# Substitutions in a nanobody against a NUDIX domain-containing protein

Target, a NUDIX domain-containing protein from Acetobacteraceae: MAGRVLRKSGQQFAAVPLAQQGDQVWIMLLTSRGTGRWVLPKGWAEQDLTGPEVAAKEAFEEAGLMGEVQPDSLGTYCYLKEMPQAQAVPCQVEVFAMWVDQQLDDWPERAQRVRQWFPLSEAATKVQEDDLRLLLESLAKQGRLQRPST

Starting nanobody, numbered sequentially along the chain: QVQLQQSGGGLVQAGGSLRLSCAASGRISRRGIVGWFRQAPGKEREFVGGIPWRVDYTTYADSVRGRFTISRDDAKATVYLQMNSLKPEDTAVYYCATARYARSTRSSEYYDIWGQGTQVTVSS

Predicted complex (target, then binder):
Amino acid sequence: MAGRVLRKSGQQFAAVPLAQQGDQVWIMLLTSRGTGRWVLPKGWAEQDLTGPEVAAKEAFEEAGLMGEVQPDSLGTYCYLKEMPQAQAVPCQVEVFAMWVDQQLDDWPERAQRVRQWFPLSEAATKVQEDDLRLLLESLAKQGRLQRPST
Amino acid sequence: QVQLQQSGGGLVQAGGSLRLSCAASGRISRRGIVGWFRQAPGKEREFVGGIPWRVDYTTYADSVRGRFTISRDDAKATVYLQMNSLKPEDTAVYYCATARYARSTRSSEYYDIWGQGTQVTVSS
Repeated sequence: MAGRVLRKSGQQFAAVPLAQQGDQVWIMLLTSRGTGRWVLPKGWAEQDLTGPEVAAKEAFEEAGLMGEVQPDSLGTYCYLKEMPQAQAVPCQVEVFAMWVDQQLDDWPERAQRVRQWFPLSEAATKVQEDDLRLLLESLAKQGRLQRPST
Repeated sequence: QVQLQQSGGGLVQAGGSLRLSCAASGRISRRGIVGWFRQAPGKEREFVGGIPWRVDYTTYADSVRGRFTISRDDAKATVYLQMNSLKPEDTAVYYCATARYARSTRSSEYYDIWGQGTQVTVSS
């Protein structure tokens, strides 16, 4: 009997890339490789990395961003990842704020991604995933995300 | 205060090679990026290539891609620019610089600490 490979639902971690411009907070979104929808940079849990470390790695690889990822979670959202054979698998995404220090002009996934800054107050209107929209609305309403001193 | 001390450079025949060094001294921020720039007579300063201190990911201007290589020695806090297959068009003063904050790593306006510059002259 040939071995069967089963894919389990899983945990992802994302960065919420932020920049301050005057009194406004801006967020960077990027296009997903499959559907071209606006999403956060994210990746699967890795055994040797913490959630914030995965978020930092994916922000660099997917969006060409370097900066300070905050260790405290901003929350979670869920979505259904479509699989072959019309199966849907639930994925949970835990998100972490990342204050951007450098925006690289060339990065590993540059040819596969479009990235764009939006005012945080507008970000929820750009995304398609319901729970992600609710999370972004909550972040915008909670007010003044502030870059930590030190 | 971080200071950047450059070395290398000089006169070389077309097709030749040179290696430039950029040694950082003082209290180095490991959160920054090092960029190489050059300025030919009568022209604006232009980006050549760069490397962050924390990530082994190099970037190059199209005009030098495949001929120039950037490397970093973390123990010596030194970044190198290996220039091969040099052309007369590569003649310029070459600068290394660092940026802690940058909205575009190719734009010299974000670099706040600059090396002294070194002349590279490529004869026909």

All structures and effects on binding described here are computational predictions, not measurements.

## A102I

Problem: What happens when the nanobody's CDR3 residue Ala102 becomes the larger isoleucine?

Solution: A102I is predicted to bind far more weakly than the starting design, which remains the current lead. Ala102 forms backbone-to-backbone hydrogen bonds with target Asp101 and Gln103, whereas the candidate cannot be placed reliably. Isoleucine may be too bulky where the main chains run so close.

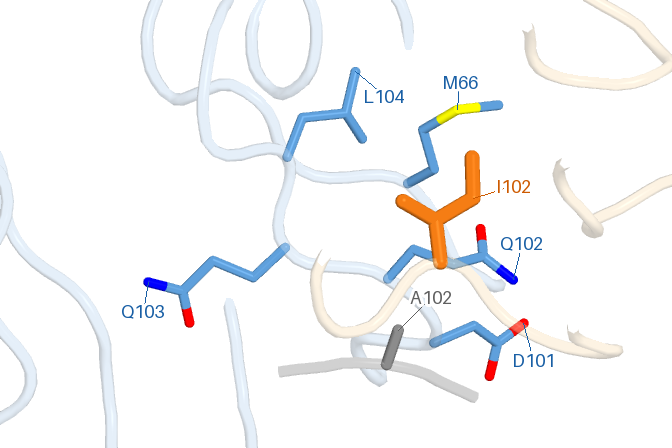
A102I laid onto the earlier pose, with the old side chain gray, the new one orange, and target Met66 and Asp101 to Leu104 blue. Dashes in these pictures mark polar contacts in a single prediction; the text goes by what most predictions agree on, which may be fewer bonds.

## T105I

Problem: Does hydrophobic isoleucine suit the place of Thr105 in CDR3?

Solution: The calculation strongly disfavors T105I. Threonine rests against target Leu104, and its backbone hydrogen-bonds to target Asp105. Isoleucine instead meets target Phe60 in a shifted pose. New contacts form elsewhere, but others disappear, including the salt bridge from binder Arg100 to target Asp101. The added hydrophobic surface may encourage a poorer arrangement.

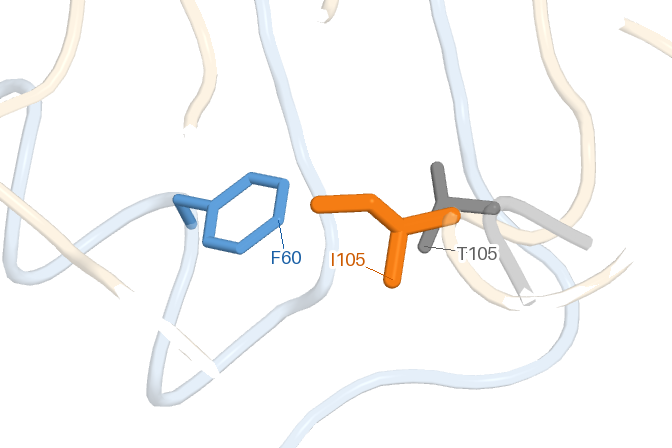
T105I beside target Phe60, with the old binder laid onto the new pose.

## S104G

Problem: Glycine replaces Ser104 in CDR3. How does the interaction respond?

Solution: With S104G, the modelled interaction gets much weaker. Serine hydrogen-bonds to target Asp105, and the glycine candidate has no dependable pose. Losing a hydroxyl suited to that carboxylate is a likely cause, perhaps compounded by a more flexible loop.

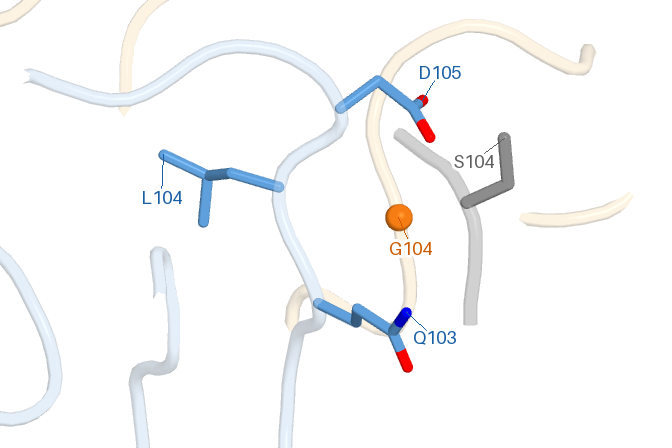
S104G overlaid on the earlier pose, near target Gln103, Leu104 and Asp105.

## T105F

Problem: How does an aromatic ring fare at CDR3 position 105?

Solution: T105F is computed to be very unfavorable. Threonine's contacts with target Leu104 and Asp105 give way to a complex too uncertain to interpret. Together with the isoleucine result, this suggests that larger hydrophobic groups fit poorly here, despite the nearby target leucine.

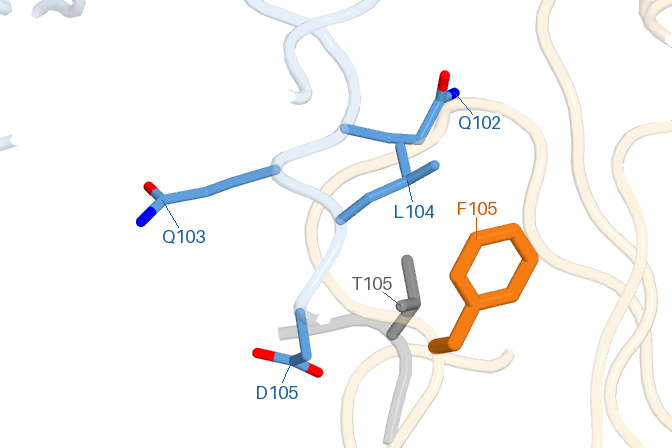
T105F superimposed on the earlier pose, with target Gln102 to Asp105.

## T59S

Problem: What follows from changing CDR2 residue Thr59 to serine, which has one methyl group fewer?

Solution: T59S is predicted to bind more tightly and becomes the current lead, so later candidates carry it. Both residues lie against target Asp106. Elsewhere, binder Thr105 gains a hydrogen bond to the backbone of target Asp105. The smaller side chain may let the loops settle better, though the local contact does not explain the gain.

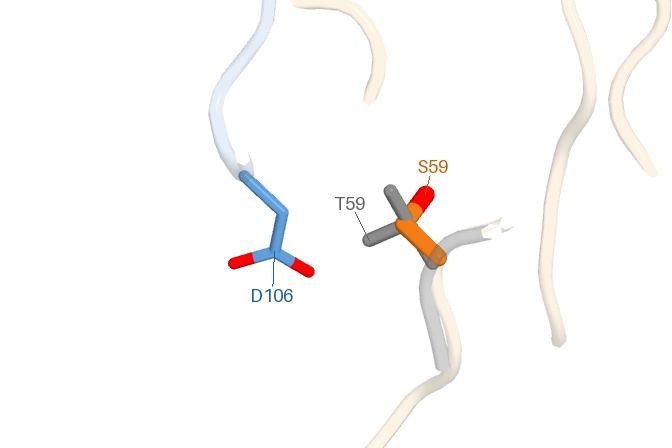
T59S next to target Asp106.

## Y57R

Problem: Is positively charged arginine favored over Tyr57 in CDR2?

Solution: Y57R is heavily disfavored by the calculation. In the current lead, tyrosine touches target Phe60, Asp106, Trp107 and Pro108 and hydrogen-bonds to the Trp107 backbone. Arginine yields no trustworthy placement. A flexible, charged chain probably matches this ring-rich patch poorly, even with an aspartate nearby.

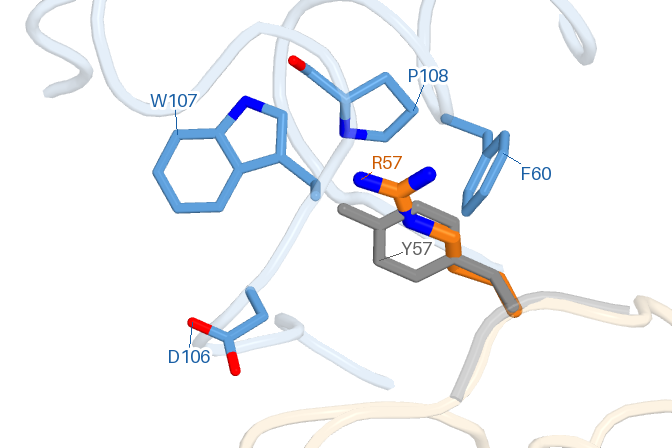
Y57R laid onto the earlier pose, among target Phe60, Asp106, Trp107 and Pro108.

## S104A

Problem: What is the effect of alanine in place of CDR3 Ser104?

Solution: S104A is predicted to bind much more weakly. Alanine cannot make serine's side-chain hydrogen bond to target Asp105, and the candidate's position is unresolved. Because alanine removes the hydroxyl without adding glycine's flexibility, the missing bond is the simplest explanation for both results.

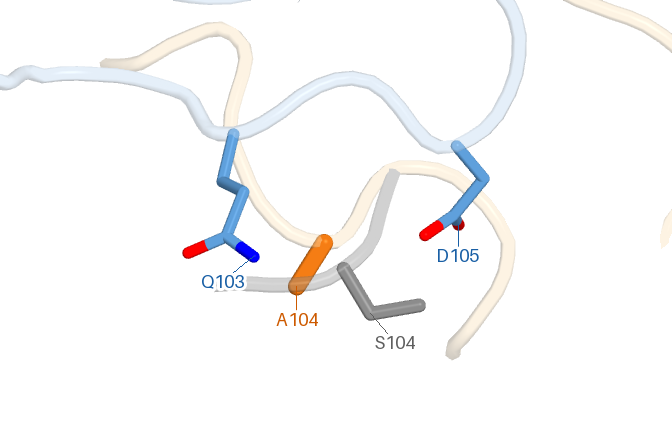
S104A overlaid on the earlier pose, beside target Gln103 and Asp105.

## S104R

Problem: How does the long, basic side chain of arginine compare with Ser104?

Solution: The modelled interaction is far weaker with S104R. Arginine could in principle replace serine's hydrogen bond to target Asp105 with a salt bridge, but no convincing complex emerges. The site seems to need a short hydrogen-bonding group more than an opposite charge.

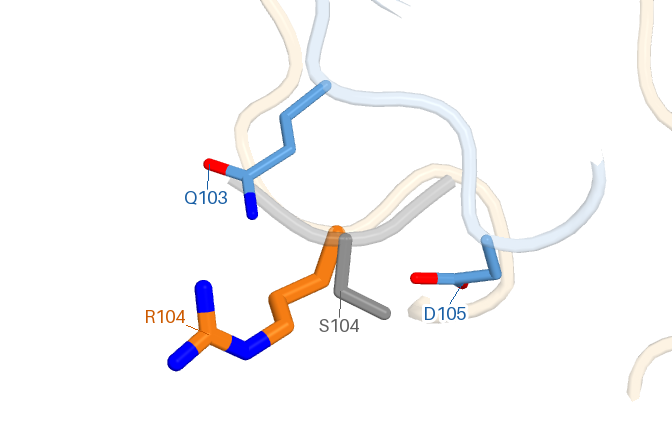
S104R with target Gln103 and Asp105.

## V55L

Problem: Leucine lengthens CDR2 residue Val55 by one carbon. What results?

Solution: V55L is computed to be highly unfavorable. Valine sits against the hydrophobic side chains of target Phe60 and Met66, while the leucine candidate finds no reliable orientation. Both residues are nonpolar, so the difference probably lies in length and branching.

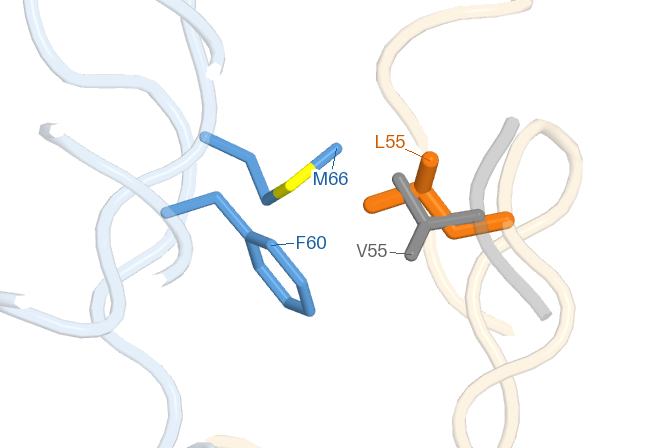
V55L superimposed on the earlier pose, against target Phe60 and Met66.

## Y57K

Problem: What does lysine do at CDR2 position 57?

Solution: Much weaker binding is predicted for Y57K. Tyrosine spans target Phe60 and Asp106 to Pro108, but with lysine the binding geometry is uncertain. As with arginine, a positive charge apparently cannot stand in for the flat ring and its hydroxyl.

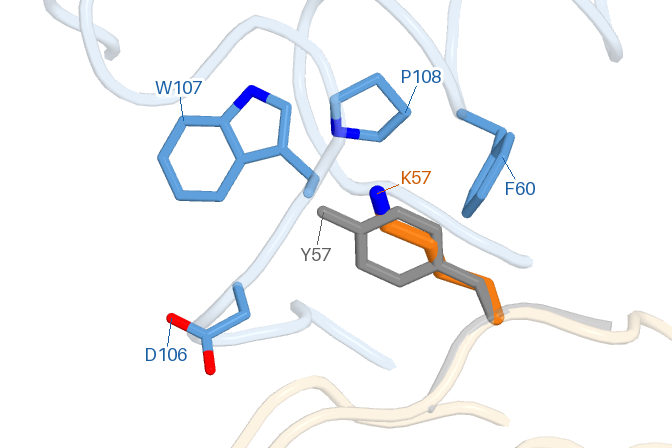
Y57K laid onto the earlier pose, with target Phe60, Asp106, Trp107 and Pro108.

## R54G

Problem: How does the design fare with glycine replacing Arg54 in CDR2?

Solution: The calculation disfavors R54G by a wide margin. In the current lead, arginine forms a salt bridge with target Glu68 and a hydrogen bond to the backbone of target Gly67. The candidate cannot be positioned with confidence, which may reflect the lost side chain, a looser loop, or both.

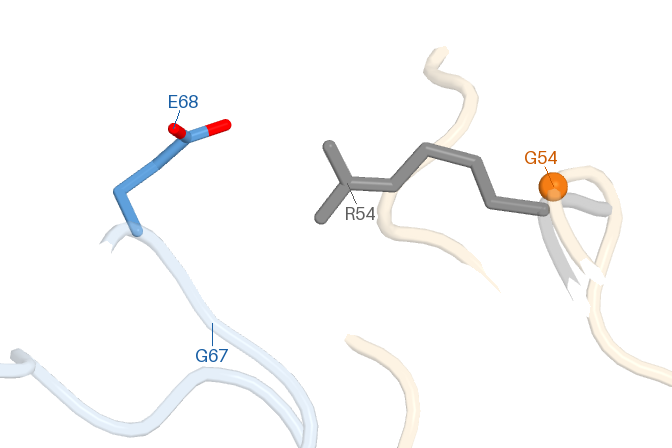
R54G overlaid on the earlier pose, near target Gly67 and Glu68.

## Y57F

Problem: Phenylalanine keeps the ring of binder Tyr57 and omits its hydroxyl. What is the outcome?

Solution: Y57F makes the modelled interaction much weaker. The ring still contacts target Phe60, Asp106, Trp107 and Pro108, but the hydrogen bond to the Trp107 backbone is gone. Binder Arg100 also loses its salt bridge to target Asp101, and binder Thr105 its bond to the target Asp105 backbone. The hydroxyl may therefore help align the wider interface.

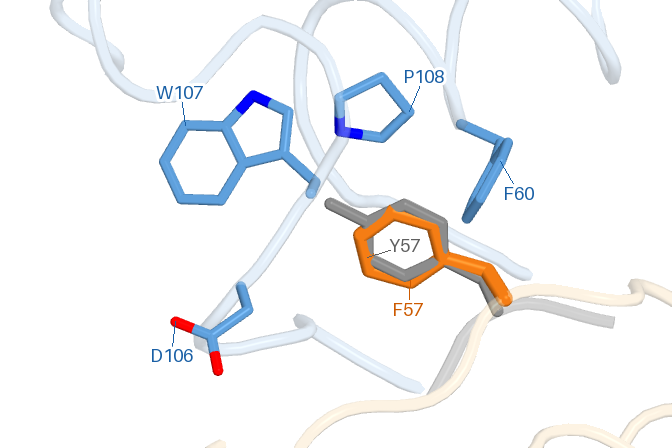
Y57F among target Phe60, Asp106, Trp107 and Pro108.

## A102V

Problem: How does branched valine compare with Ala102 in CDR3?

Solution: A102V leaves predicted binding essentially unchanged and is not carried forward. Valine keeps the main-chain hydrogen bonds to target Asp101 and Gln103, and binder Ile33 gains contact with target Gln102. There appears to be room for valine, though not for the longer isoleucine.

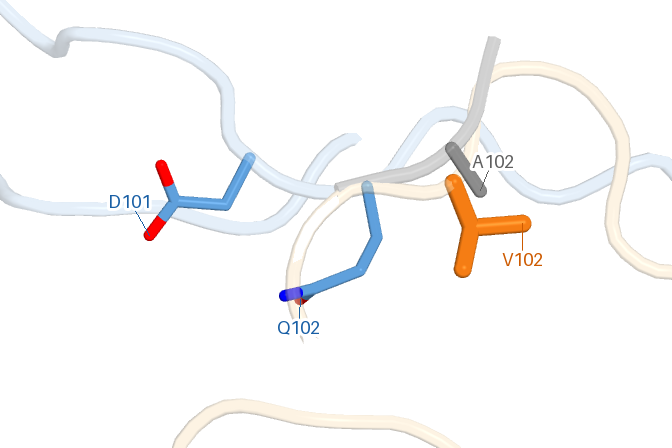
A102V beside target Asp101 and Gln102.

## Y57W

Problem: What happens when the larger aromatic tryptophan takes the place of binder Tyr57?

Solution: Y57W is predicted to bind far more weakly. Tryptophan covers the same target residues but hydrogen-bonds to the backbone of target Asp106 instead of Trp107. Binder Thr105 again loses its bond to the target Asp105 backbone. Taken together, the substitutions here suggest that both the ring and the exact placement of its donor matter.

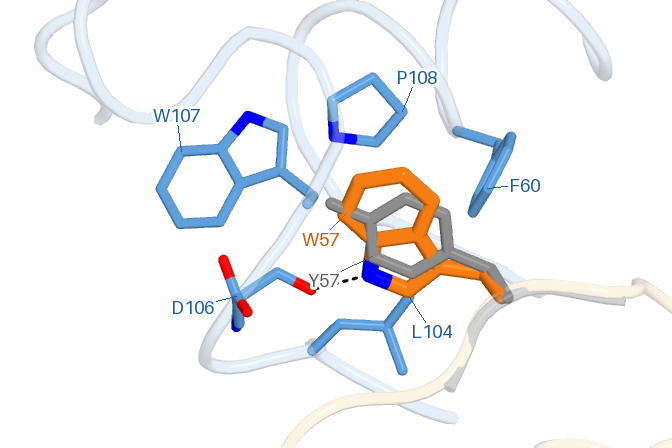
Y57W with target Phe60, Leu104, Asp106, Trp107 and Pro108.

## A102G

Problem: What comes of removing the methyl group of binder Ala102?

Solution: A102G is computed to be unfavorable. Backbone pairing with target Asp101 and Gln103 survives, but the nanobody moves. Binder Arg31 loses its hydrogen bond to target Gln102, binder Val55 its contact with target Met66, and binder Arg100 its salt bridge to target Asp101. A small side chain may steady the loop in a way glycine cannot.

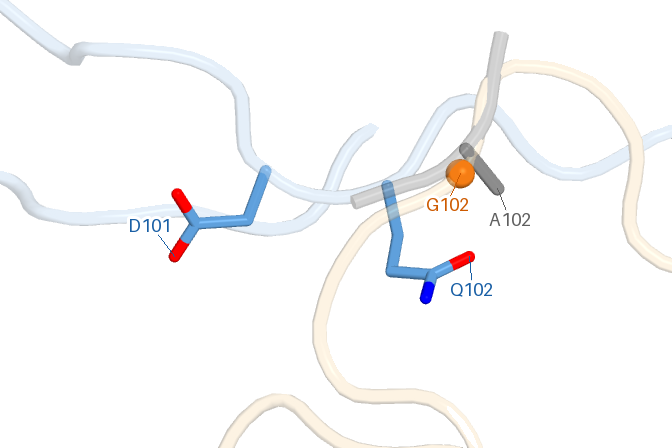
A102G next to target Asp101 and Gln102.

## I33V

Problem: Valine shortens CDR1 residue Ile33 by one carbon. How does this affect the design?

Solution: I33V is strongly disfavored by the calculation. Isoleucine only grazes target Gln102 and Leu104, and valine makes no consistent contact. The nanobody repositions, bringing its Arg31 and Arg54 to target Asp101, while its Tyr57 and Ser59 leave target Asp106 and Tyr57 loses its bond to target Trp107. Such light contacts hardly explain the effect, so Ile33 may also support the loops.

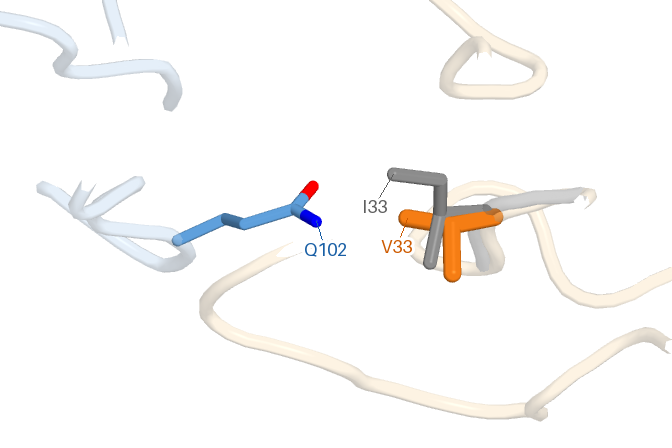
I33V near target Gln102, with the old binder laid onto the new pose.

## T105S

Problem: How does serine perform in place of Thr105 in CDR3?

Solution: The modelled interaction gets stronger with T105S, and this candidate becomes the current lead. Serine preserves threonine's contact with target Leu104 and its hydrogen bonds with target Asp105, while binder Ile33 settles against target Gln102. Given the isoleucine and phenylalanine results, a hydroxyl with little bulk seems to fit best.

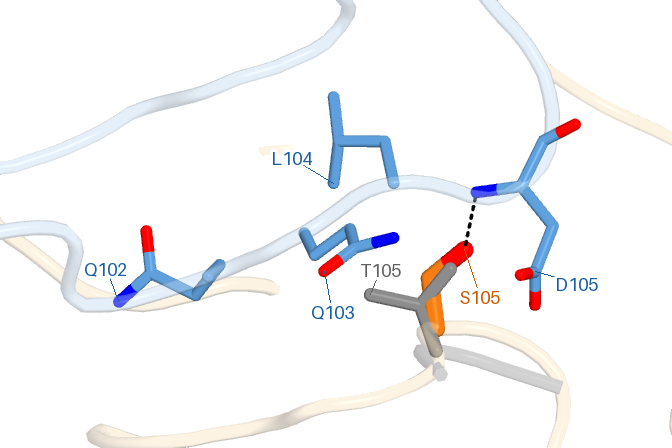
T105S with target Gln102 to Asp105.

## T59S+T105S

The best design overall is T59S+T105S, which has a confidently modelled interface and is predicted to bind far more tightly than the start.

Final sequence: QVQLQQSGGGLVQAGGSLRLSCAASGRISRRGIVGWFRQAPGKEREFVGGIPWRVDYTSYADSVRGRFTISRDDAKATVYLQMNSLKPEDTAVYYCATARYARSSRSSEYYDIWGQGTQVTVSS

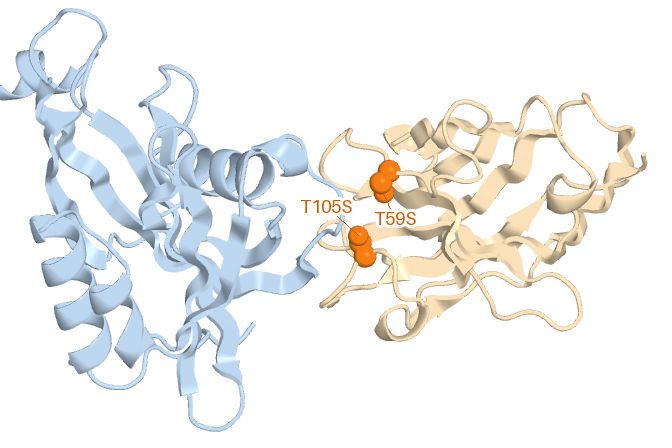
The whole final complex, with the target pale blue, the binder pale orange and the T59S+T105S side chains as orange spheres.

## What this target wants from a binder

The predictions favor a CDR3 that follows the target's acidic Asp101 to Asp106 stretch closely, with binder Arg100 and Arg106 forming salt bridges at its ends. Between them, the binder does best with alanine or valine at 102 for backbone pairing, and serine at 104 and 105 for hydrogen bonds to target Asp105.

In CDR2, they favor Tyr57, whose ring covers the patch around target Phe60 and whose hydroxyl reaches the target Trp107 backbone. Binder Val55 suits target Phe60 and Met66, and binder Ser59 suits target Asp106. Binder Arg54 is preferred to glycine, although in the final model it lies against target Met66 while CDR1 Arg31 pairs with target Glu68. CDR1 also fares better with isoleucine than valine at 33.

The calculations argue against glycine at binder positions 54, 102 and 104, against removing the hydroxyls at 57 and 104, and against placing positive charge at either. They also disfavor leucine at 55, isoleucine at 102, tryptophan at 57 and large hydrophobic residues at 105. Both favored substitutions trim a methyl group while keeping a hydroxyl.